Side-chain swaps in an antibody Fv against a LysR-type helix-turn-helix domain

A surface that mixes arginines, glutamates, exposed backbone and small nonpolar patches asks a binder to match charge, hydrogen bonding and shape at once. The target here was such a surface, on an HTH LysR-type domain-containing protein from Alphaproteobacteria, and the binder was an antibody Fv. All structures and binding outcomes were computed, and none was measured.

Target sequence: MLLMKRPIDWDDQRAFLAVLEEGSLSAAARRMGVAQPTMRARIEALERALDTTLFTRSVRGLVPTEQARALGDAARAMARASEAFVRSIGPAG

Starting Fv: VH: EVQLVQSGGGLVQPGRSLRLSCTASGFTFSDSAISWVRQAPGKGLEWVGFIRNKDDSYTTEYAASVKGRFTISRDDSKSIAYLQMNSLKTEDTAVYYCTRGTYFDPYWGQGTLVTVSS VL: DVVMTQSPLSLPVTPGEPASISCRSSQSLLHSNGNTMLDWYLQKPGQSPQLLIYLASERASGVPDRFSGSGSGTDFTLKISRVEAEDVGVYYCMQSLPGYTATFGPGTKVDIK

Computed backbone of the complex, before any changes:
Amino acid sequence: MLLMKRPIDWDDQRAFLAVLEEGSLSAAARRMGVAQPTMRARIEALERALDTTLFTRSVRGLVPTEQARALGDAARAMARASEAFVRSIGPAG
Amino acid sequence: EVQLVQSGGGLVQPGRSLRLSCTASGFTFSDSAISWVRQAPGKGLEWVGFIRNKDDSYTTEYAASVKGRFTISRDDSKSIAYLQMNSLKTEDTAVYYCTRGTYFDPYWGQGTLVTVSS
Amino acid sequence: DVVMTQSPLSLPVTPGEPASISCRSSQSLLHSNGNTMLDWYLQKPGQSPQLLIYLASERASGVPDRFSGSGSGTDFTLKISRVEAEDVGVYYCMQSLPGYTATFGPGTKVDIK
Repeated sequence: MLLMKRPIDWDDQRAFLAVLEEGSLSAAARRMGVAQPTMRARIEALERALDTTLFTRSVRGLVPTEQARALGDAARAMARASEAFVRSIGPAG
Repeated sequence: EVQLVQSGGGLVQPGRSLRLSCTASGFTFSDSAISWVRQAPGKGLEWVGFIRNKDDSYTTEYAASVKGRFTISRDDSKSIAYLQMNSLKTEDTAVYYCTRGTYFDPYWGQGTLVTVSS
Repeated sequence: DVVMTQSPLSLPVTPGEPASISCRSSQSLLHSNGNTMLDWYLQKPGQSPQLLIYLASERASGVPDRFSGSGSGTDFTLKISRVEAEDVGVYYCMQSLPGYTATFGPGTKVDIK
């Protein structure tokens, strides 16, 4: 059986983390230097690729789903592990 | 430094109107929803309503106790949120707070006293 | 409206000892987004409220680890492992379920014995 994978690129991941950390599309867009519709499109593309909802609205603004919070934790953990890996193969000496 | 500076309170008679202002600085105002919360003297907190930013087309929601009498608006170019209070009742007497509406890091104004009394 | 209650309404404490505050909701605060939509605030004397705990158990930035939130469904607890003099004030729980008007509990006044 052939699985259809939707590519997730670095810009999508960066867009997701910006929204997660800023709590709004407009703030994330400004942080990333893109228009807000571009930010929204990247989040929607990521949601389609993962087949899950990442954010909901509440009286307190944009709230990440539990899956989004876990994804954010995993992405940060992977980034820290990547940095540790590079550091472990750094200067001999 | 994030600041929400409030103004416009005072003493008014029942049935009259008052407009409160909440002026923001130290952050990009247009990025945030703004909520209003009130606290009657010696009592607890009561959510009044909020206005979303342009991400959500500036939609508003209100507590049942004020719906139809209060209107929340904003002017992003001036970084000001407004609470228009019409048909005021004595039970509307409270300190009114505006607050920046992120779910993990809200910031609160200093509060403005409104007294509704004959 | 979702009704929130708190127990006790007044809580005298001794510095260095633990304290516990209960909050109950008239319906489950677990939303289909997977989160429990309950927050805790502290209002210190003469100050605006400050967020302590969001999503039932997450500490807000800068909040000491002596504060913890727990619970699910309709029953929630805020714990202070060792009360300090600066912890006096009124503690409120709040629900923010999407699609509902946000509501606060009546508050628990924490004060030094």

Numbering runs sequentially along each chain and follows no antibody scheme. Binder residues are marked heavy-chain or light-chain, and unmarked residues belong to the target. Each trial was compared with the baseline, the best design up to that point.

Trial 1 swapped heavy-chain Asp31 to Glu in CDR-H1. The aspartate formed a salt bridge with Arg30, lay against Ser26 and Ala27, and hydrogen-bonded through its backbone to Ser24. Predicted affinity decreased sharply, and no reliable complex emerged. Charge was conserved, so the longer side chain probably fitted poorly.

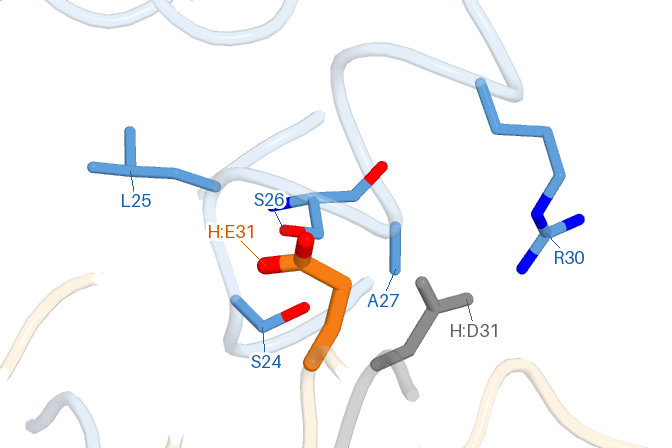
Heavy-chain Asp31 to Glu, overlaid on the baseline pose near Ser24, Ser26 and Arg30, with the old side chain gray, the new one orange and target residues blue. Dashes in these pictures mark polar contacts in a single prediction; only those that persist from model to model count as bonds in the text.

Trial 2 changed heavy-chain Phe104 to Asp in CDR-H3, where the ring only grazed Leu20 through Gly23 and Arg60. The swap was predicted to be harmless but brought no gain, and it was not kept. The aspartate found no lasting partner, and the ring had apparently contributed little.

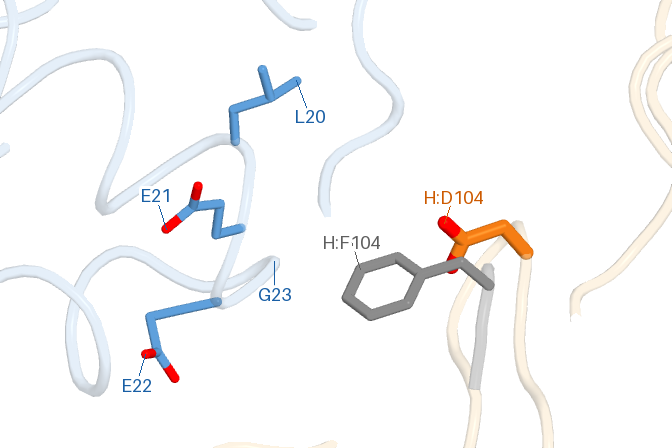
Heavy-chain Phe104 to Asp beside Leu20, Glu21, Glu22 and Gly23.

Trial 3 combined heavy-chain Asp55 to Leu with heavy-chain Tyr103 to Val. In CDR-H2, the aspartate hydrogen-bonded to Ser26, Gln36 and the backbone of Leu25 and Ser26. The tyrosine covered Val63 and Pro64 while its backbone bonded to Arg60. The pair was predicted to weaken binding greatly and left the pose uncertain. Leucine cannot supply those side-chain hydrogen bonds and valine covers less surface, so either could have been responsible.

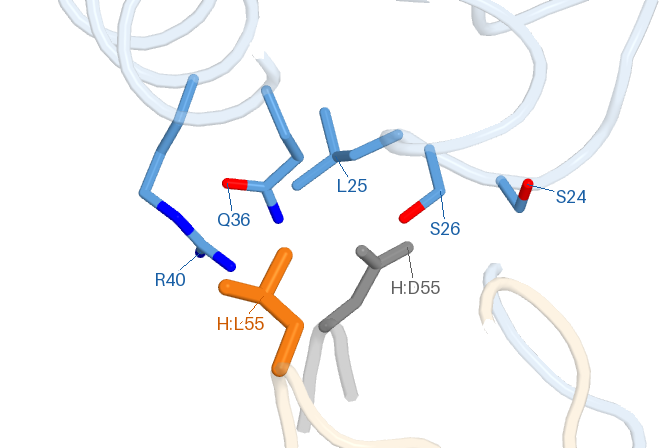
Heavy-chain Asp55 to Leu, overlaid on the baseline pose near Leu25, Ser26, Gln36 and Arg40.

Trial 4 paired heavy-chain Asp56 to Asn with light-chain Asn33 to Asp. The former had a salt bridge to Arg57, and the latter, in CDR-L1, touched Thr65 and hydrogen-bonded to Thr56 and the Glu66 backbone. This variant was far inferior by the score and could not be placed reliably. Removing a charge from Arg57 or adding one near Glu66 might each explain that.

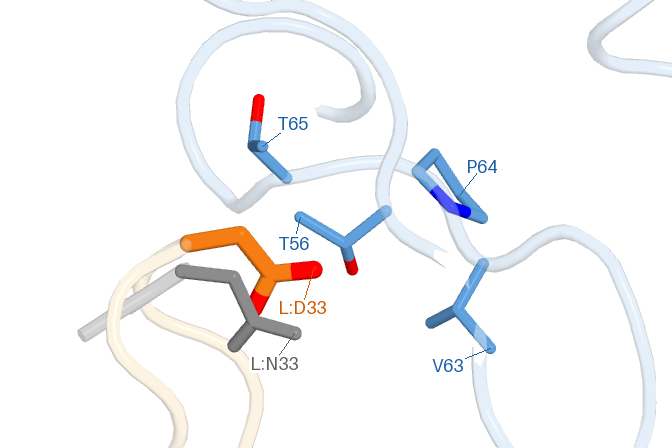
Light-chain Asn33 to Asp, overlaid on the baseline pose near Thr56, Pro64 and Thr65.

Trial 5 swapped light-chain Thr36 to Asn, at a CDR-L1 position with no persistent target contact. The variant was predicted to bind more tightly and became the baseline. The asparagine made no steady contact either, so the interface did not explain the gain.

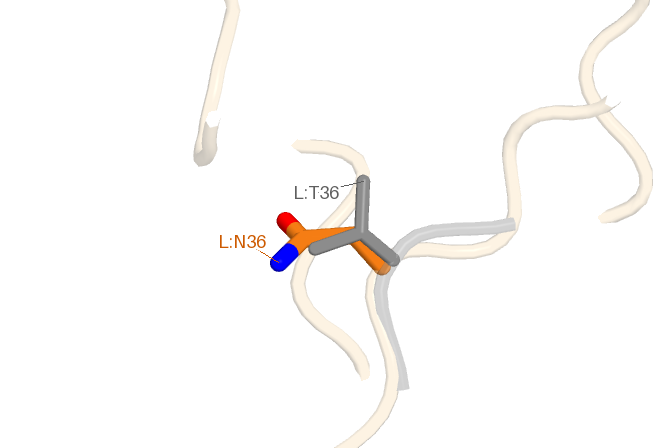
Light-chain Thr36 to Asn, with no target residue near enough to draw.

Trial 6 changed light-chain Asn33 to Gln, lengthening the amide that bonded to Thr56. Predicted affinity decreased, and the baseline stood. Glutamine kept the backbone bond to Glu66 and rested against Thr53 and Thr65, but lost the Thr56 bond, probably by overreaching it.

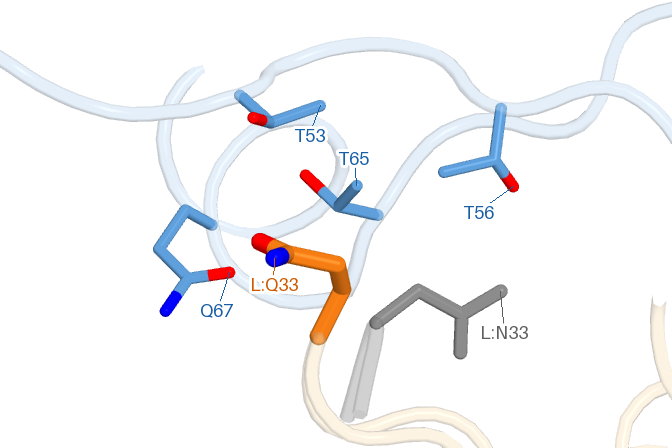
Light-chain Asn33 to Gln among Thr53, Thr56, Thr65 and Gln67.

Trial 7 made two swaps, heavy-chain Tyr103 to Trp and heavy-chain Phe104 to Tyr. The old rings lay against Arg60, Val63 and Pro64, and against Glu22, respectively. Together the swaps were predicted to be harmful. The tryptophan additionally reached Arg69, and the new tyrosine traded Glu22 packing for a bond to the Glu21 backbone. Heavy-chain Asp55 also lost its packing against Leu25, and the added contacts evidently did not compensate.

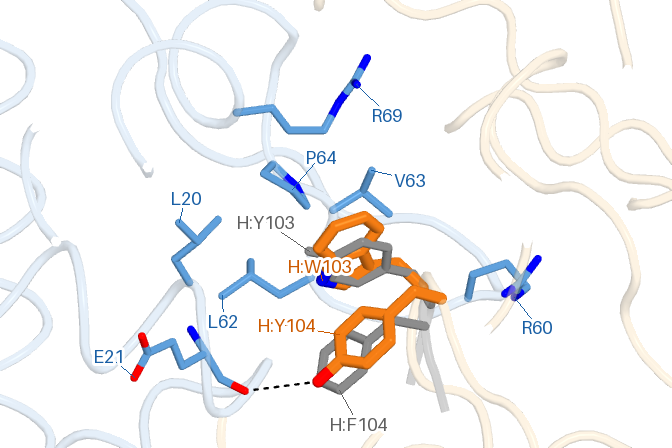
Heavy-chain Tyr103 to Trp and Phe104 to Tyr near Glu21, Arg60, Val63, Pro64 and Arg69.

Trial 8 combined heavy-chain Phe104 to Tyr, beside Glu22, with light-chain Asn35 to Asp. The asparagine hydrogen-bonded to Arg69 and the Pro64 backbone. The result was much inferior by the score, with no dependable pose. Aspartate might suit Arg69 but cannot donate a hydrogen bond to a backbone carbonyl, which made it a plausible, unproven cause.

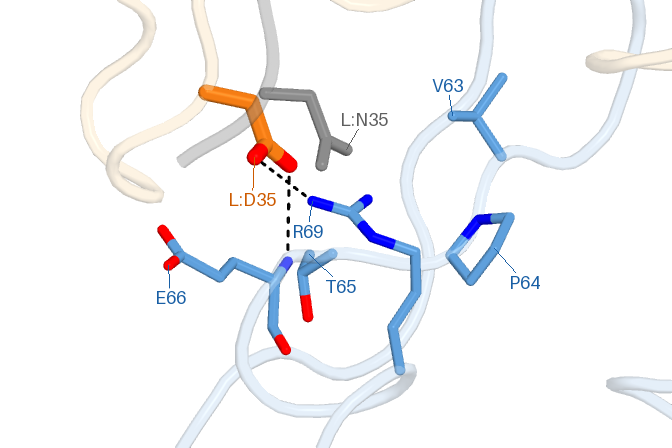
Light-chain Asn35 to Asp near Pro64, Glu66 and Arg69.

Trial 9 tested heavy-chain Asp56 to Asn alone, neutralizing the partner of Arg57. It was predicted to weaken binding severely, and the modelled pose became unreliable. Since the shape barely changed, the charge probably mattered. This swap alone could account for trial 4.

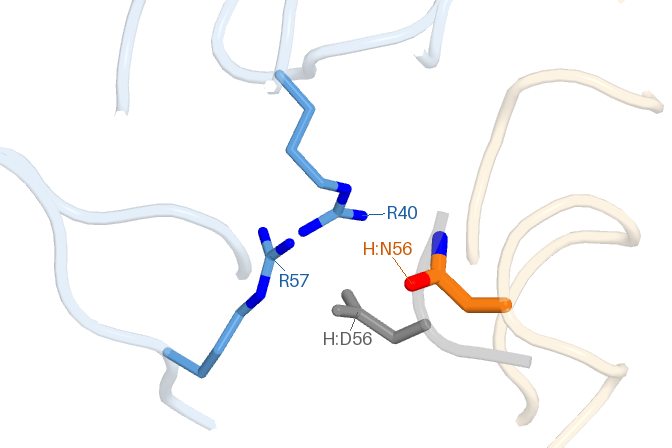
Heavy-chain Asp56 to Asn, overlaid on the baseline pose near Arg40 and Arg57.

Trial 10 joined heavy-chain Tyr103 to Arg with light-chain Asn35 to Asp, replacing the ring over Arg60, Val63 and Pro64 and the amide between Pro64 and Arg69. Predicted affinity decreased steeply, without a credible complex. A positive charge beside Arg60 may have been unfavorable, but the accompanying aspartate was already suspect.

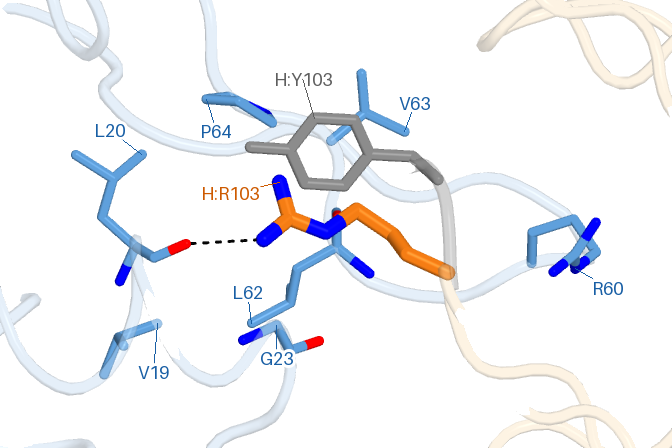
Heavy-chain Tyr103 to Arg near Leu20, Arg60, Val63 and Pro64.

Trial 11 swapped heavy-chain Ser32 to Phe in CDR-H1, where the serine had no regular target contact. This was predicted to strengthen binding and was carried forward. The ring settled against Ser24, probably filling space the serine had left open, although heavy-chain Asp55 lost its packing against Leu25.

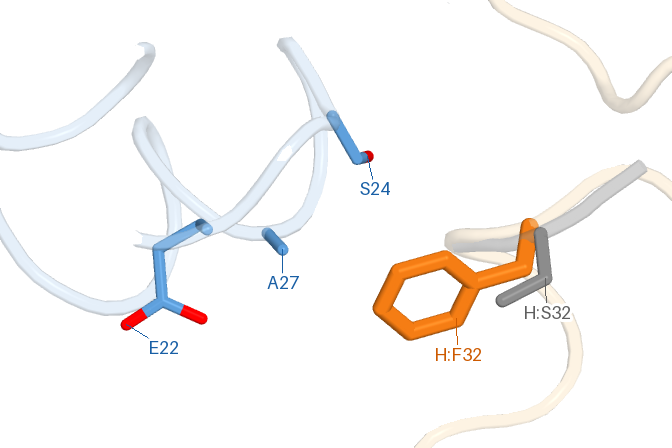
Heavy-chain Ser32 to Phe near Glu22, Ser24 and Ala27.

Trial 12 combined heavy-chain Asp31 to Gly with heavy-chain Tyr103 to Pro, removing the partner of Arg30 and the ring over Val63 and Pro64. The variant was predicted to bind far more weakly. Glycine kept only the backbone bond to Ser24. Proline still touched Val63 and Pro64 but, lacking an amide hydrogen, lost the backbone-to-backbone bond with Arg60. Both losses may have contributed.

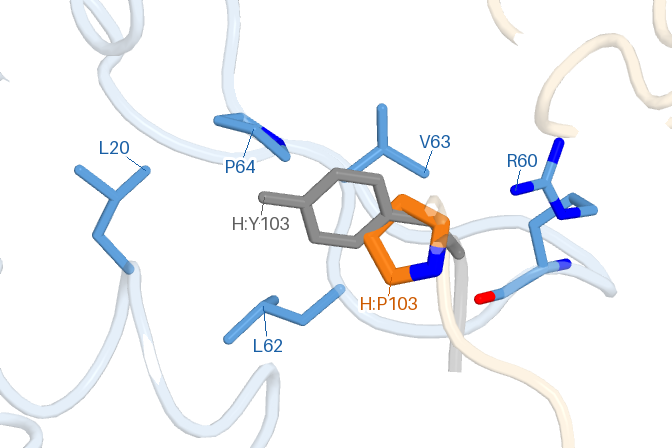
Heavy-chain Tyr103 to Pro near Arg60, Val63 and Pro64.

Trial 13 changed light-chain Asn33 to Tyr and light-chain Leu55 to Gly. The asparagine bonded to Thr56 and Glu66, while the leucine, in CDR-L2, rested on Val63 and Arg69. The combination was predicted to be very harmful, and its placement was uncertain. Crowding near Thr56 and lost packing near Arg69 were both possible causes.

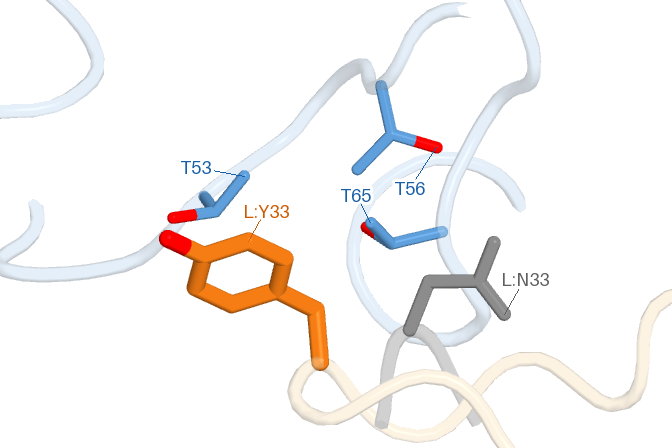
Light-chain Asn33 to Tyr near Thr53, Thr56 and Thr65.

Trial 14 tested heavy-chain Tyr103 to Trp alone, over Val63 and Pro64. Predicted affinity was essentially unchanged, and the tyrosine stayed. Tryptophan preserved that packing and the backbone bonds to Arg60, and also touched Leu20. This pointed toward heavy-chain Tyr104, or the combination, as the problem in trial 7, though the baseline had since changed.

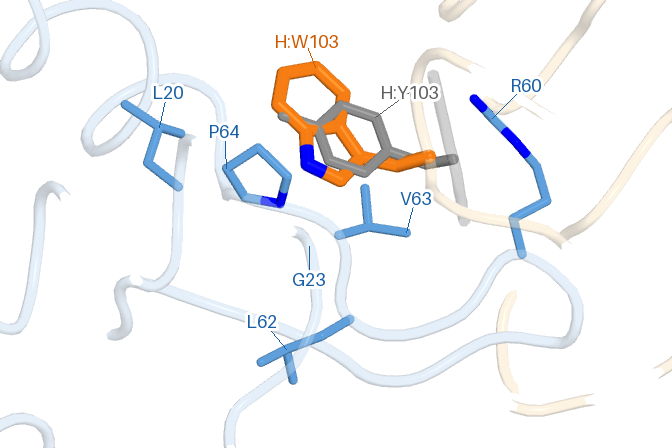
Heavy-chain Tyr103 to Trp near Leu20, Arg60, Val63 and Pro64.

Trial 15 paired heavy-chain Asp31 to Glu with heavy-chain Phe32 to Met, altering the residues that met Ser24, Ser26, Ala27 and Arg30. By the score, the variant was markedly inferior. Glutamate kept the Arg30 salt bridge but lost Ser24 and Ala27, and methionine made no stable contact. As trial 1 had suggested, charge alone seemed insufficient here.

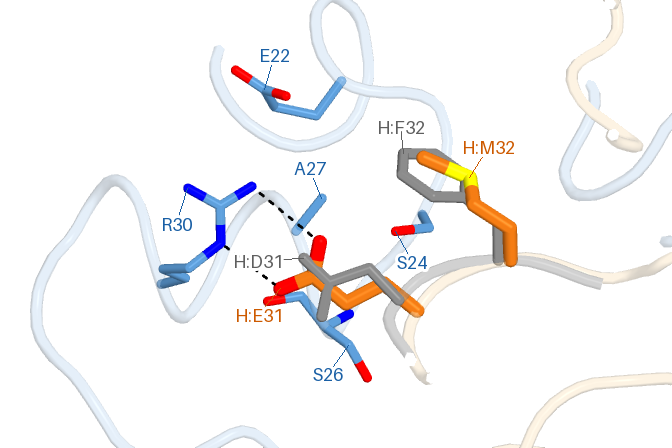
Heavy-chain Asp31 to Glu and Phe32 to Met near Ser24, Ser26, Ala27 and Arg30.

Trial 16 swapped heavy-chain Arg52 to Glu and heavy-chain Thr102 to Arg. The CDR-H2 arginine had no consistent target contact, and the CDR-H3 threonine bonded to Arg60 through its backbone. The pair was predicted to be helpful and entered the baseline. The glutamate formed a salt bridge with Arg57, and the new arginine bonded to the backbone of Glu21 and Glu22 instead of Arg60. Heavy-chain Ser35 also gained a bond to the Val59 backbone. Better electrostatic matching was a likely reason, but neither swap could be credited separately.

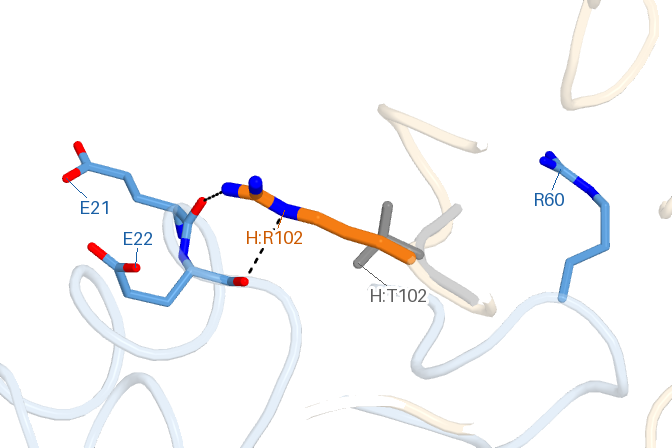
Heavy-chain Thr102 to Arg near Glu21, Glu22 and Arg60.

Trial 17 combined heavy-chain Asp55 to Asn with heavy-chain Gly101 to Leu. The aspartate was bonded to Leu25, Ser26, Gln36 and Arg40, while the glycine merely brushed Arg60 and Gly61. The variant was predicted to bind more weakly. Asparagine retained only a bond to Ser26 and packing against Gln36. Leucine leaned on Arg60, while heavy-chain Arg102 lost its bonds to Glu21 and Glu22. A poorer hydrogen-bond acceptor, a displaced CDR-H3 or both could have been responsible.

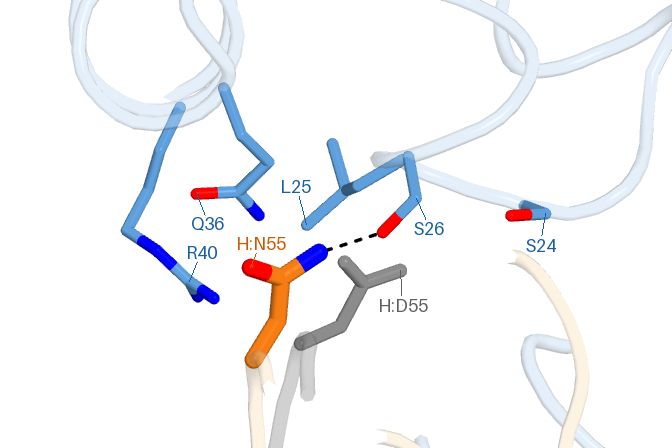
Heavy-chain Asp55 to Asn near Leu25, Ser26, Gln36 and Arg40.

Trial 18 changed heavy-chain Ala33 to Gly, at a CDR-H1 position without lasting target contact. The swap was predicted to be neutral and was not adopted. Glycine likewise had no partner. Heavy-chain Arg102 gained a salt bridge with Glu22 but lost its Glu21 bond, one of several shifts that apparently balanced out.

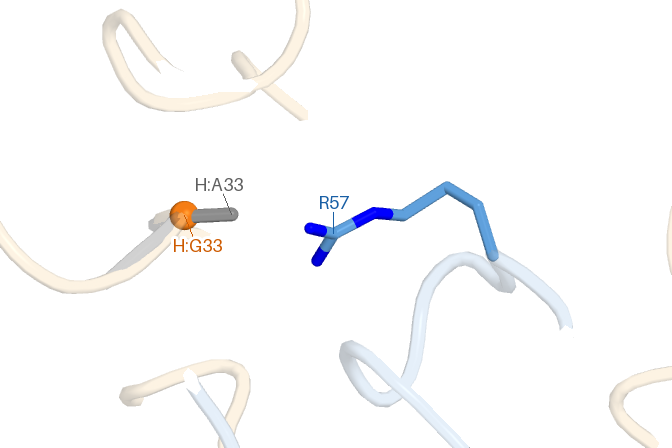
Heavy-chain Ala33 to Gly near Arg57.

The best design was that of trial 16, carrying light-chain Thr36 to Asn and heavy-chain Ser32 to Phe, Arg52 to Glu and Thr102 to Arg. It was far superior to the start by the score, with a confidently modelled interface.

Final Fv: VH: EVQLVQSGGGLVQPGRSLRLSCTASGFTFSDFAISWVRQAPGKGLEWVGFIENKDDSYTTEYAASVKGRFTISRDDSKSIAYLQMNSLKTEDTAVYYCTRGRYFDPYWGQGTLVTVSS VL: DVVMTQSPLSLPVTPGEPASISCRSSQSLLHSNGNNMLDWYLQKPGQSPQLLIYLASERASGVPDRFSGSGSGTDFTLKISRVEAEDVGVYYCMQSLPGYTATFGPGTKVDIK

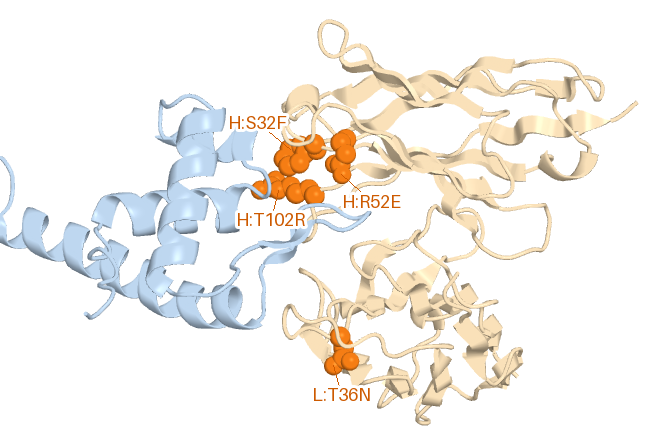
The whole final complex, with the target pale blue, the binder pale orange and side chains that differ from the start as orange spheres.

The predictions favored acidic partners for the target's arginines: heavy-chain Asp31 for Arg30, and heavy-chain Asp56, joined by Glu52, for Arg57. Light-chain Asp39 and Glu58 paired with Arg60 and Arg69, and heavy-chain Trp47 and Phe50 covered Val59, though none of these was varied. The favored design also had heavy-chain Asp55 accepting hydrogen bonds at Leu25 and Ser26, and short amides at light-chain 33 and 35 beside Thr56 and Pro64. It placed aromatic rings at heavy-chain 32 against Ser24 and heavy-chain 103 over Val63, and an arginine at heavy-chain 102 toward Glu21 and Glu22. Light-chain Asn36 was preferred for reasons unknown. The predictions argued against lengthening heavy-chain Asp31 or light-chain Asn33 and against neutralizing heavy-chain Asp56. Less certainly, because these came only in pairs, they disfavored replacing heavy-chain Asp55 or light-chain Asn35, or removing the aromatic ring at heavy-chain 103.